An aspartate on a helix of Soj, the bacterial sporulation initiation inhibitor, sits at the heart of this binding site. Our starting nanobody rests three aromatic side chains against it and reaches across to a glutamate on a nearby loop. Every structure and outcome here is predicted, and none is measured.

Target sequence: MKKIIAVSNQKGGVGKTTTSINLAAGLADKGYQVLLIDLDAQGNATSGLGVYQFSYDMYDVIRGRKSLREIIQPTYREGLSVAPASVQLAGADIEIAEAKHREYFLQKALQEEKEMWDYIIIDCPPSLGLMTLNAFCAADSVLIPVQCEYYALEGLSQLLNTMRLVQKHFHPQLKIEGVLLTMQDARTNLGMEVGEEVRKYFKDKVYQTVIPRNVRLSEAPSHGKAIMDYDARSKGAQAYLQFVEEVDQ

Starting nanobody: EVQLVESGGGLVQPGGSLRLSCAASGFLFSYSHMSWVRQAPGKGLEWIGRIGAYGFTKYNPSLKSLVTISRDNSKNTLYLQMNSLRAEDTATYYCAKRDRYSSDTDPIRNLAYWGQGTTVTVSS

In silico complex, binder last:
């Protein structure tokens, strides 16, 4: 077991799920056994890896009705498996809201799986609710995709505050894995300026790799494939390969 | 049915170079990890390295400077480039594929499908 990484940003559309899929696929291609856990009720990481049919999912695991082993599905990619999500997961927040130790359901479910995987990547929902809290309590670190757009830094204070509360009350060892700049258009002053502000704030935690705005990245999930399997020559594919090397140093 | 057929072996002088090929069929080569293993006469199996579908490689540290693994997914072909060959590199060279569901981390024990091998002899 090398790491459990939660991929999170409370802001939707920042490349969170794209990053989860392509980081997991790239790590699997390096020879690691990788589990991608989909914690988003929209199930975009699940369908983005071509997994469409399953009897049980993360809803059943969070409720304590099934183990992770019972629900894990292989993907088309050697070394990459997914713990799927569906719309049912939206009900889990309500069902566990009053439960004792409601922050630790995912951590508990992972106890028996840690030794089976080299990396576990958790695709968090685009919120700071109970599923994200469960992800942060279970993970070693949080990886933060940040879209290069006008208000990129405004939303990050809420995420960072939530991480500090988790560190203080639930999981003191939680770290920032890194910050990944996404969807940058280097031809615009805005894209470059936002990147510089993020680097000024996070300094050495910002990856050197920047994921460009690339239509092939947005197309790949509808074909159920990671970007390298959909269009290996695209700028998006090249960028994610470089990013994978930065993560696995 | 998984089939792996090595070629390109033969006699080569010390210090020479040789490229082996492995033609693959019967599985989704483009999504699979591939490996090379060799066996010198009278010796056990020696893992050479592996390559992922995206080109990430990992090598036996003792052979790392001597070999390069590459692949061409459009041709379903795996390659092993060997340089500065020595007499101790005389061996049968095997192309192999791991069981995609194996949890065994041993780089040879997790290999479920093997070619028949191609023999390389390094000699004057």

Residues are numbered sequentially along each chain, without an antibody numbering scheme. Each mutant is built on and compared with the template, the best design so far.

## Mutant 1: Ala53 and Ser102

The binder's Ala53 backbone hydrogen-bonds to that aspartate, target Asp29, while Ser102 grazes target Gln33. If we change alanine 53 to aspartate and serine 102 to histidine, should we expect improvement?

Result: No, expect a steep decline. No reliable binding pose emerges, perhaps because the two aspartates repel each other.

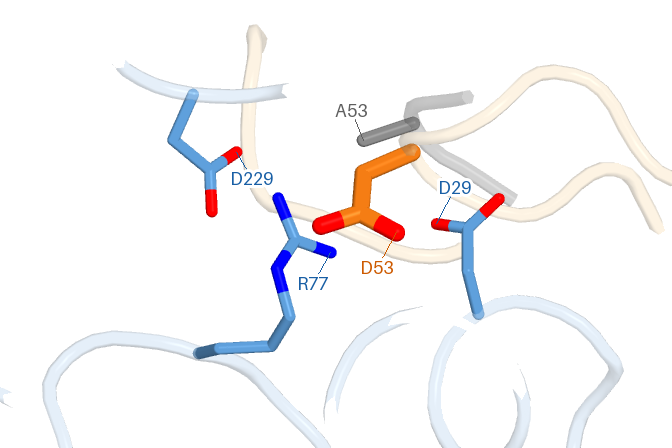
Alanine 53 to aspartate, overlaid on the template's pose, with the old side chain gray, the new one orange, and target Asp29, Arg77 and Asp229 blue. Dashes in these pictures mark polar contacts in a single prediction; only those that persist from model to model count as bonds in the text.

## Mutant 2: Phe56 and Asp99

In the binder's CDR2 loop, Phe56 lies against target Gly26, Asp29, Lys30, Leu241 and Glu245. Binder Asp99 has no lasting contact. Would phenylalanine 56 to tyrosine, with aspartate 99 to glycine, hurt the grip?

Result: Yes, predicted binding weakens greatly, and the pose becomes uncertain. The added hydroxyl may fit poorly, or glycine may loosen the CDR3 loop.

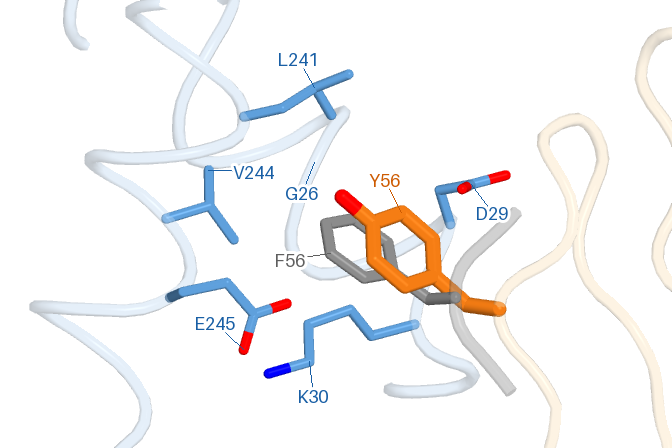
Phenylalanine 56 to tyrosine, beside target Asp29, Lys30, Leu241 and Glu245.

## Mutant 3: Tyr101 and Arg109

Binder Tyr101 leans on target Pro74, while Arg109 has no steady partner on Soj. How do tyrosine 101 to aspartate and arginine 109 to alanine affect the favourability of binding?

Result: It is predicted to drop sharply. The binder finds no convincing placement, possibly because aspartate cannot replace an aromatic face against proline.

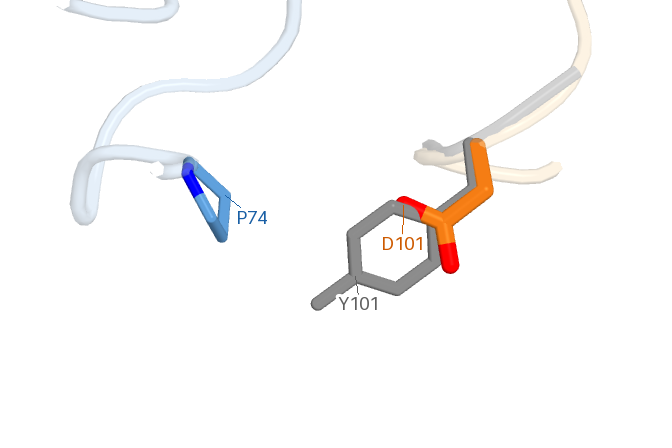
Tyrosine 101 to aspartate, overlaid on the template's pose near target Pro74.

## Mutant 4: Tyr54 and Tyr101

Binder Tyr54 nestles among target Ala25, Gly26, Asp29, Met228 and Leu241, and hydrogen-bonds to Arg77 and Asp229. Does tyrosine 54 to phenylalanine, with tyrosine 101 to glutamate beside target Pro74, compromise recognition?

Result: Yes, predicted recognition suffers badly, leaving no dependable pose. Phenylalanine lacks the hydrogen-bonding hydroxyl, though another acid at 101 could also be responsible.

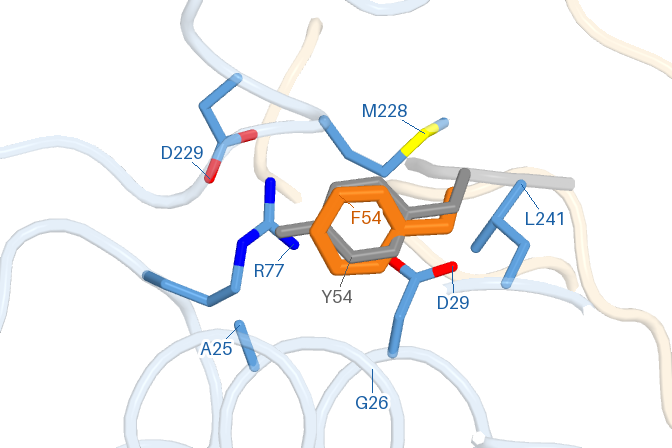
Tyrosine 54 to phenylalanine, overlaid on the template's pose among target Asp29, Arg77, Met228 and Asp229.

## Mutant 5: Phe56 and Arg98

Binder Phe56 covers the target's helices, and Arg98 forms a salt bridge with target Glu78. Should we expect a gain from phenylalanine 56 to lysine and arginine 98 to lysine?

Result: No, expect a large decline, with no clear pose. Lysine probably substitutes poorly for a flat ring, for arginine's broad charged tip, or for both.

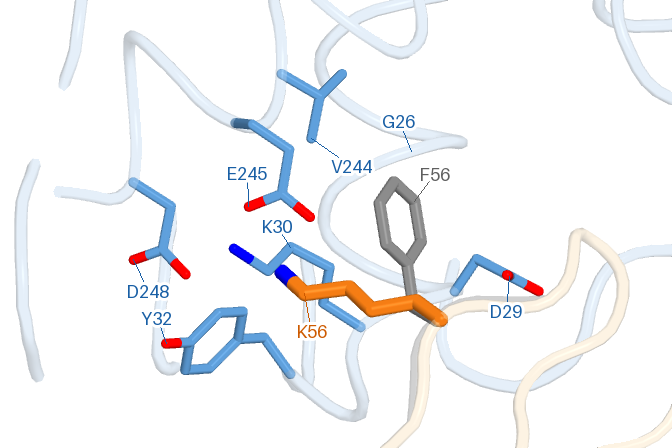
Phenylalanine 56 to lysine, overlaid on the template's pose near target Asp29, Lys30 and Glu245.

## Mutant 6: Ser30 and Ala53

Binder Ser30 brushes target Arg77, and Ala53 bonds through its backbone to target Asp29. Would serine 30 to threonine and alanine 53 to glycine hurt the grip?

Result: No, predicted binding improves, and both mutations enter the template. Their own contacts persist, while binder His33 gains hydrogen bonds to the backbone of target Asp29 and Gly31, and binder Tyr31 meets target Arg77. Glycine may let the loops settle closer, although its effect is not isolated.

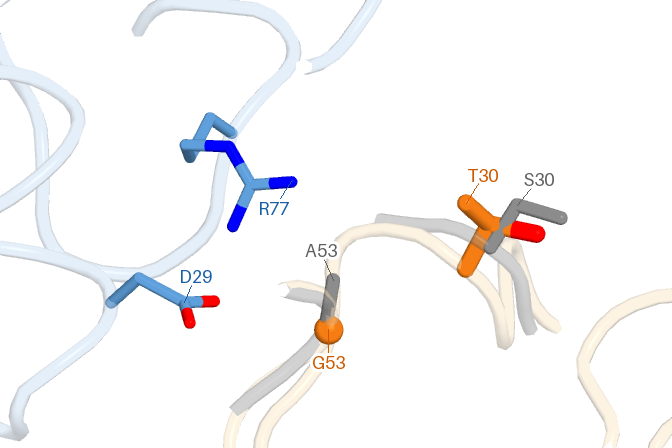
Alanine 53 to glycine and serine 30 to threonine, with target Asp29 and Arg77.

## Mutant 7: Tyr31 and Arg98

Binder Tyr31 touches target Tyr76, Arg77 and Asp229 and hydrogen-bonds to Lys225 and the Glu78 backbone. Binder Arg98 holds target Gly31 and Glu78. How does the favourability of binding respond to tyrosine 31 to methionine and arginine 98 to threonine?

Result: It is computed to fall a long way. Met31 still touches target Tyr76 and Asp229, but Thr98 hardly reaches Glu78, and binder His33 loses contacts too. The missing hydrogen bonds and salt bridge are likely causes.

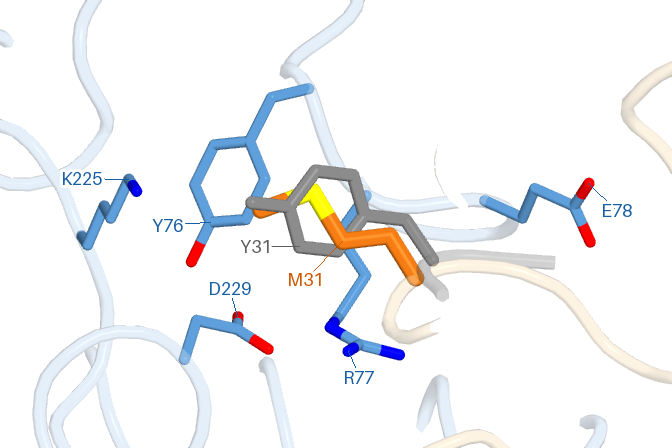
Tyrosine 31 to methionine, among target Tyr76, Glu78, Lys225 and Asp229.

## Mutant 8: Gly52 and Phe56

Binder Gly52 just reaches target Asp29, which Phe56 also presses against. Do glycine 52 to lysine and phenylalanine 56 to threonine compromise recognition?

Result: Yes, severely in the prediction, which offers no trustworthy pose. Lysine may crowd the target helix, while threonine would cover less of it.

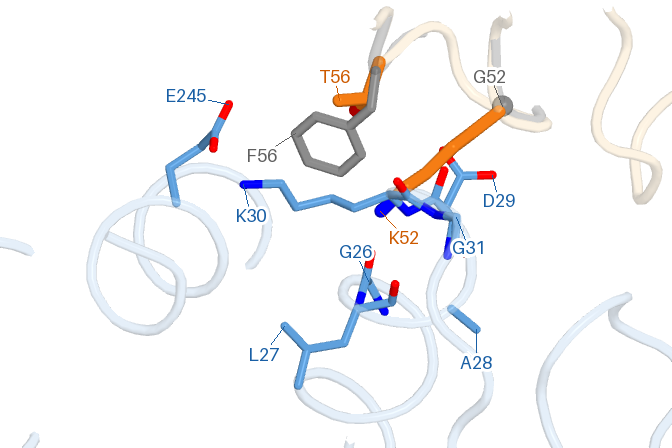
Glycine 52 to lysine and phenylalanine 56 to threonine, overlaid on the template's pose near target Asp29, Lys30 and Glu245.

## Mutant 9: Gly52 and Phe56 with opposite charges

The same binder pair flanks target Asp29. If we change glycine 52 to arginine and phenylalanine 56 to aspartate, should the binder improve?

Result: No, expect a major decline and an unresolved pose. Arginine could attract target Asp29 but may lack room, and the new aspartate would face acidic neighbours.

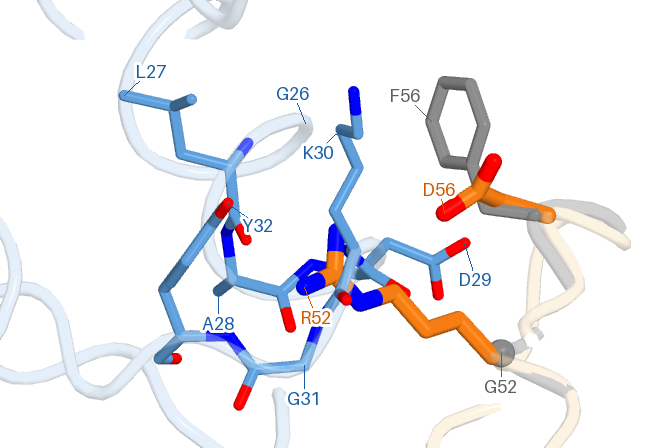
Glycine 52 to arginine and phenylalanine 56 to aspartate, overlaid on the template's pose near target Asp29, Lys30 and Gly31.

## Mutant 10: Gly52 and Tyr54

Binder Gly52 skims target Asp29, while Tyr54 links target Arg77 and Asp229. Would glycine 52 to tyrosine and tyrosine 54 to leucine loosen the grip?

Result: Yes, binding is expected to be far weaker, and no pose is convincing. Added bulk at 52 may clash, and leucine cannot make tyrosine's side-chain hydrogen bonds.

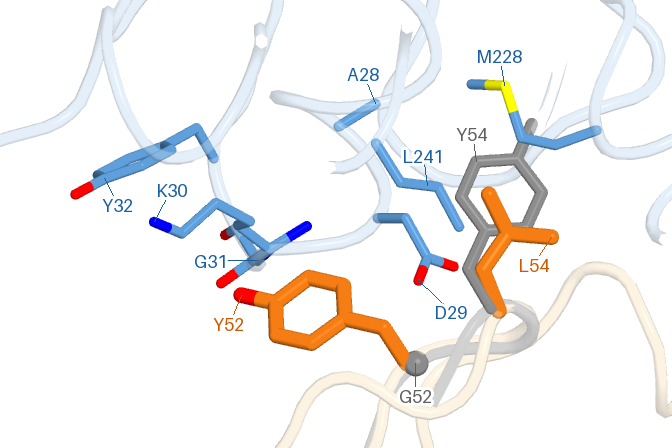
Glycine 52 to tyrosine and tyrosine 54 to leucine, overlaid on the template's pose near target Asp29, Met228 and Leu241.

## Mutant 11: Phe56 and Arg100

Binder Phe56 spans the target's helices, while Arg100 hydrogen-bonds to the target's Thr75 backbone and lies along Glu78. What do phenylalanine 56 to tryptophan and arginine 100 to alanine do to the favourability of binding?

Result: It is predicted to go down steeply. Trp56 adds contacts with target Gly26 and Val244 and a hydrogen bond to Glu245, but Ala100 only grazes Gln33 and Glu78. Losing arginine may outweigh those additions.

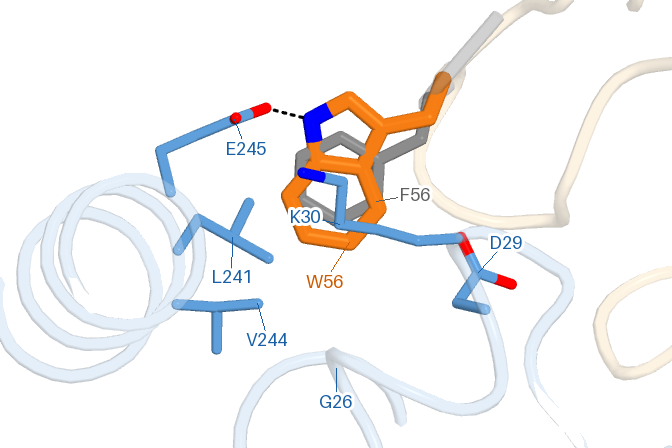
Phenylalanine 56 to tryptophan, against target Gly26, Val244 and Glu245.

## Mutant 12: Leu28 and Ser103

Binder Leu28 makes no consistent contact, and Ser103 scarcely reaches target Met116. Do leucine 28 to threonine and serine 103 to tyrosine compromise recognition?

Result: No, predicted recognition improves, and both join the template. Thr28 has no steady contact either, but Tyr103 rests on target Met116 and Trp117, plausibly because a ring suits these hydrophobic side chains. Binder Thr30 also gains a backbone hydrogen bond to target Arg77, and Phe56 reaches target Val244.

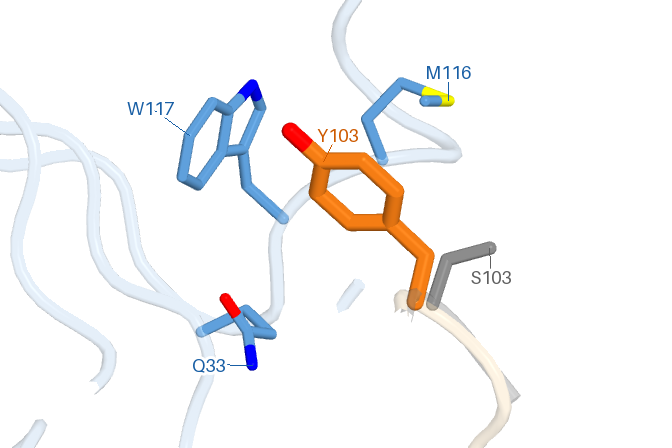
Serine 103 to tyrosine, with target Gln33, Met116 and Trp117.

## Mutant 13: Thr30 and Tyr103

Binder Thr30 bonds to target Arg77, and Tyr103 covers target Met116 and Trp117. Should we expect improvement from threonine 30 to arginine and tyrosine 103 to threonine?

Result: No, expect no meaningful change, so the template stays. Arg30 keeps its bond and adds one to the target's Asp229 backbone, while binder Arg100 gains one to Arg77. Repulsion from target Lys225 and the loss of most packing at 103 may cancel these gains.

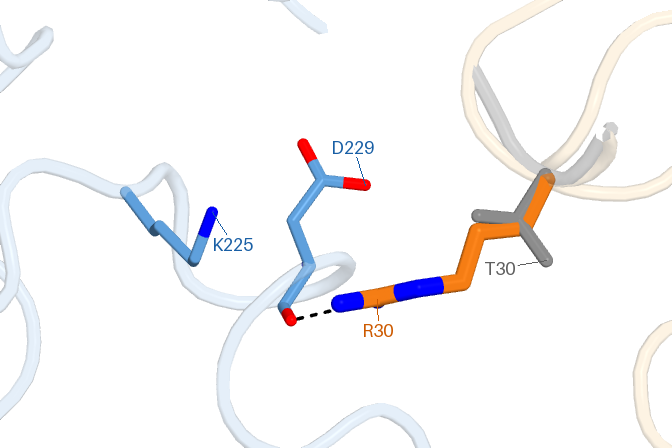
Threonine 30 to arginine, near target Lys225 and Asp229.

## Mutant 14: Thr30 and Ser32

In CDR1, Thr30 holds target Arg77 with a backbone bond, and Ser32 brushes target Glu78. Would threonine 30 to serine and serine 32 to asparagine hurt the grip?

Result: No, modelled binding improves, making this the template. Both positions keep their contacts. Binder Arg100 gains a hydrogen bond to the target's Arg77 backbone, while binder Lys97 loses a salt bridge to Glu78. That trade does not clearly explain the improvement.

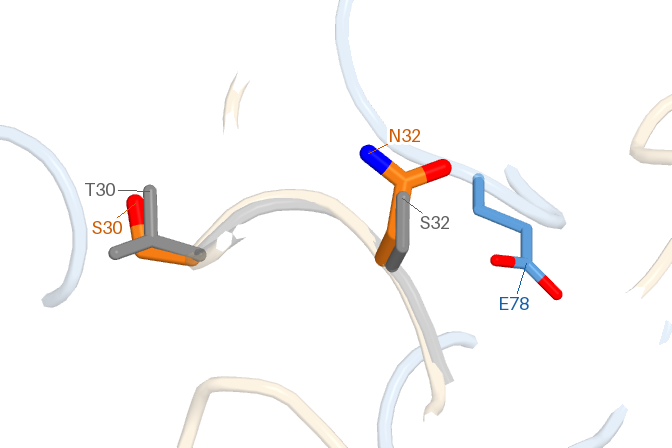
Threonine 30 to serine and serine 32 to asparagine, with target Glu78.

## Mutant 15: Gly53 and Arg100

Binder Gly53 bonds to target Asp29, and Arg100 to the backbone of target Thr75, Tyr76 and Arg77. How do glycine 53 to asparagine and arginine 100 to tryptophan affect the favourability of binding?

Result: It plunges in the prediction, with no settled pose. Tryptophan probably cannot reproduce arginine's fan of hydrogen bonds, and asparagine may crowd target Asp29.

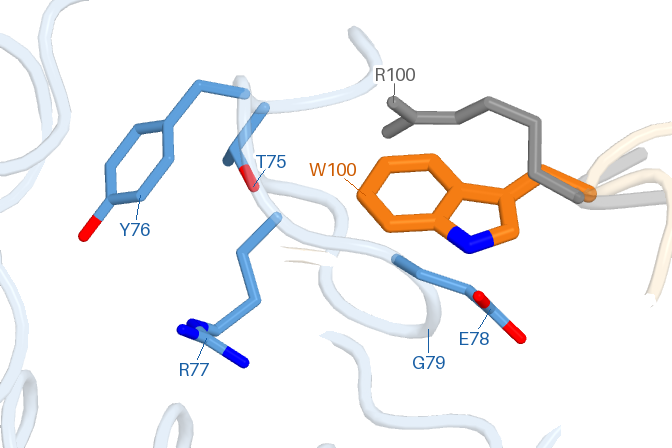
Arginine 100 to tryptophan, overlaid on the template's pose beside target Thr75, Tyr76, Arg77 and Glu78.

## Mutant 16: Gly52 and Phe56 revisited

Binder Gly52 borders target Asp29, and Phe56 stretches from there to Leu241 and Val244. Do glycine 52 to asparagine and phenylalanine 56 to arginine compromise recognition?

Result: Yes, predicted recognition is far poorer, and the placement is unreliable. Crowding at 52, or a charge against hydrophobic residues, could explain it.

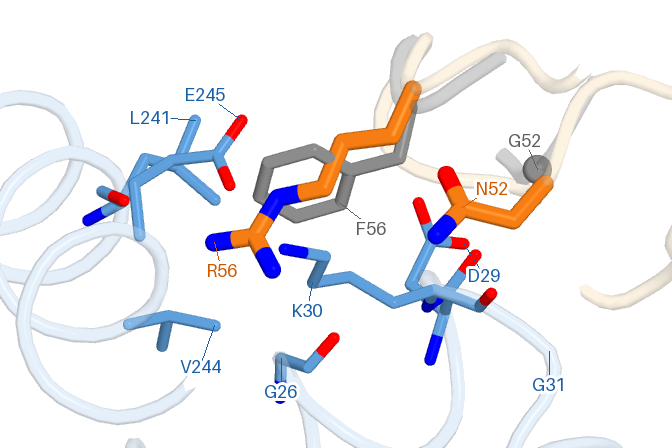
Glycine 52 to asparagine and phenylalanine 56 to arginine, overlaid on the template's pose near target Asp29, Leu241 and Val244.

## Mutant 17: Asn32 and Phe56

Binder Asn32 lightly touches target Glu78, while Phe56 covers target Leu241 and Val244. If we introduce asparagine 32 to arginine and phenylalanine 56 to histidine, should binding improve?

Result: No, expect a large decline. Arg32 bonds to the target's Tyr76 backbone and lies on Glu78, apparently displacing binder Arg100, which loses those contacts and its Arg77 bond. His56 hydrogen-bonds to target Asp29 and Glu245 but leaves Leu241 and Val244, probably a poor exchange.

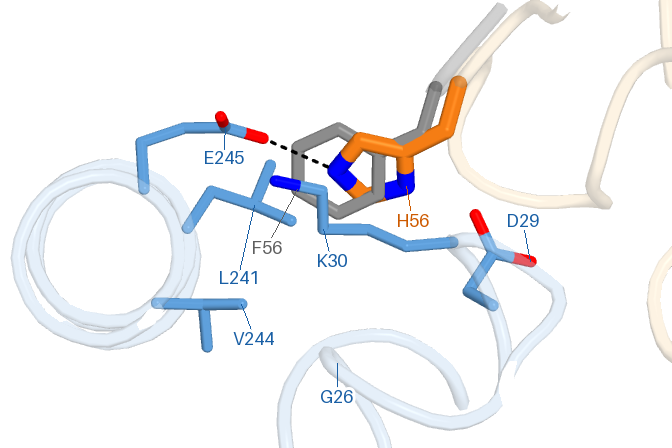
Phenylalanine 56 to histidine, among target Asp29, Leu241, Val244 and Glu245.

## What Soj asks of a binder

Mutant 14 is the best design overall, predicted to bind far better than the start and with a confidently modelled interface. It carries leucine 28 to threonine, serine 32 to asparagine, alanine 53 to glycine and serine 103 to tyrosine, with position 30 back at serine.

Final sequence: EVQLVESGGGLVQPGGSLRLSCAASGFTFSYNHMSWVRQAPGKGLEWIGRIGGYGFTKYNPSLKSLVTISRDNSKNTLYLQMNSLRAEDTATYYCAKRDRYSYDTDPIRNLAYWGQGTTVTVSS

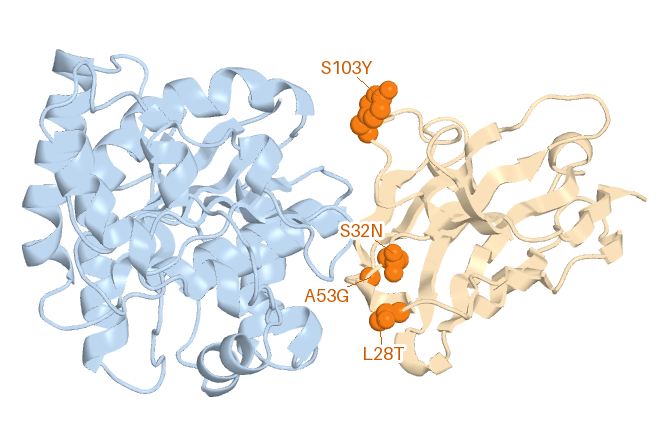
The final complex, with Soj pale blue, the binder pale orange and side chains that differ from the start as orange spheres.

Because the mutations come in pairs, preferences at single positions are inferences. Around target Asp29, the predictions favour a binder with compact glycines at 52 and 53, a hydrogen-bonding tyrosine at 54 and phenylalanine at 56, supported by His33 and Arg50 bonding to the target backbone. Along the target's Thr75 to Glu78 loop, they favour binder Tyr31 and arginines at 98 and 100. An aromatic at 103 appears useful but replaceable. The changes to avoid are bulk at 52 or 53, polar or charged replacements at 56, acids at 101, and anything that takes those two arginines away from the target loop.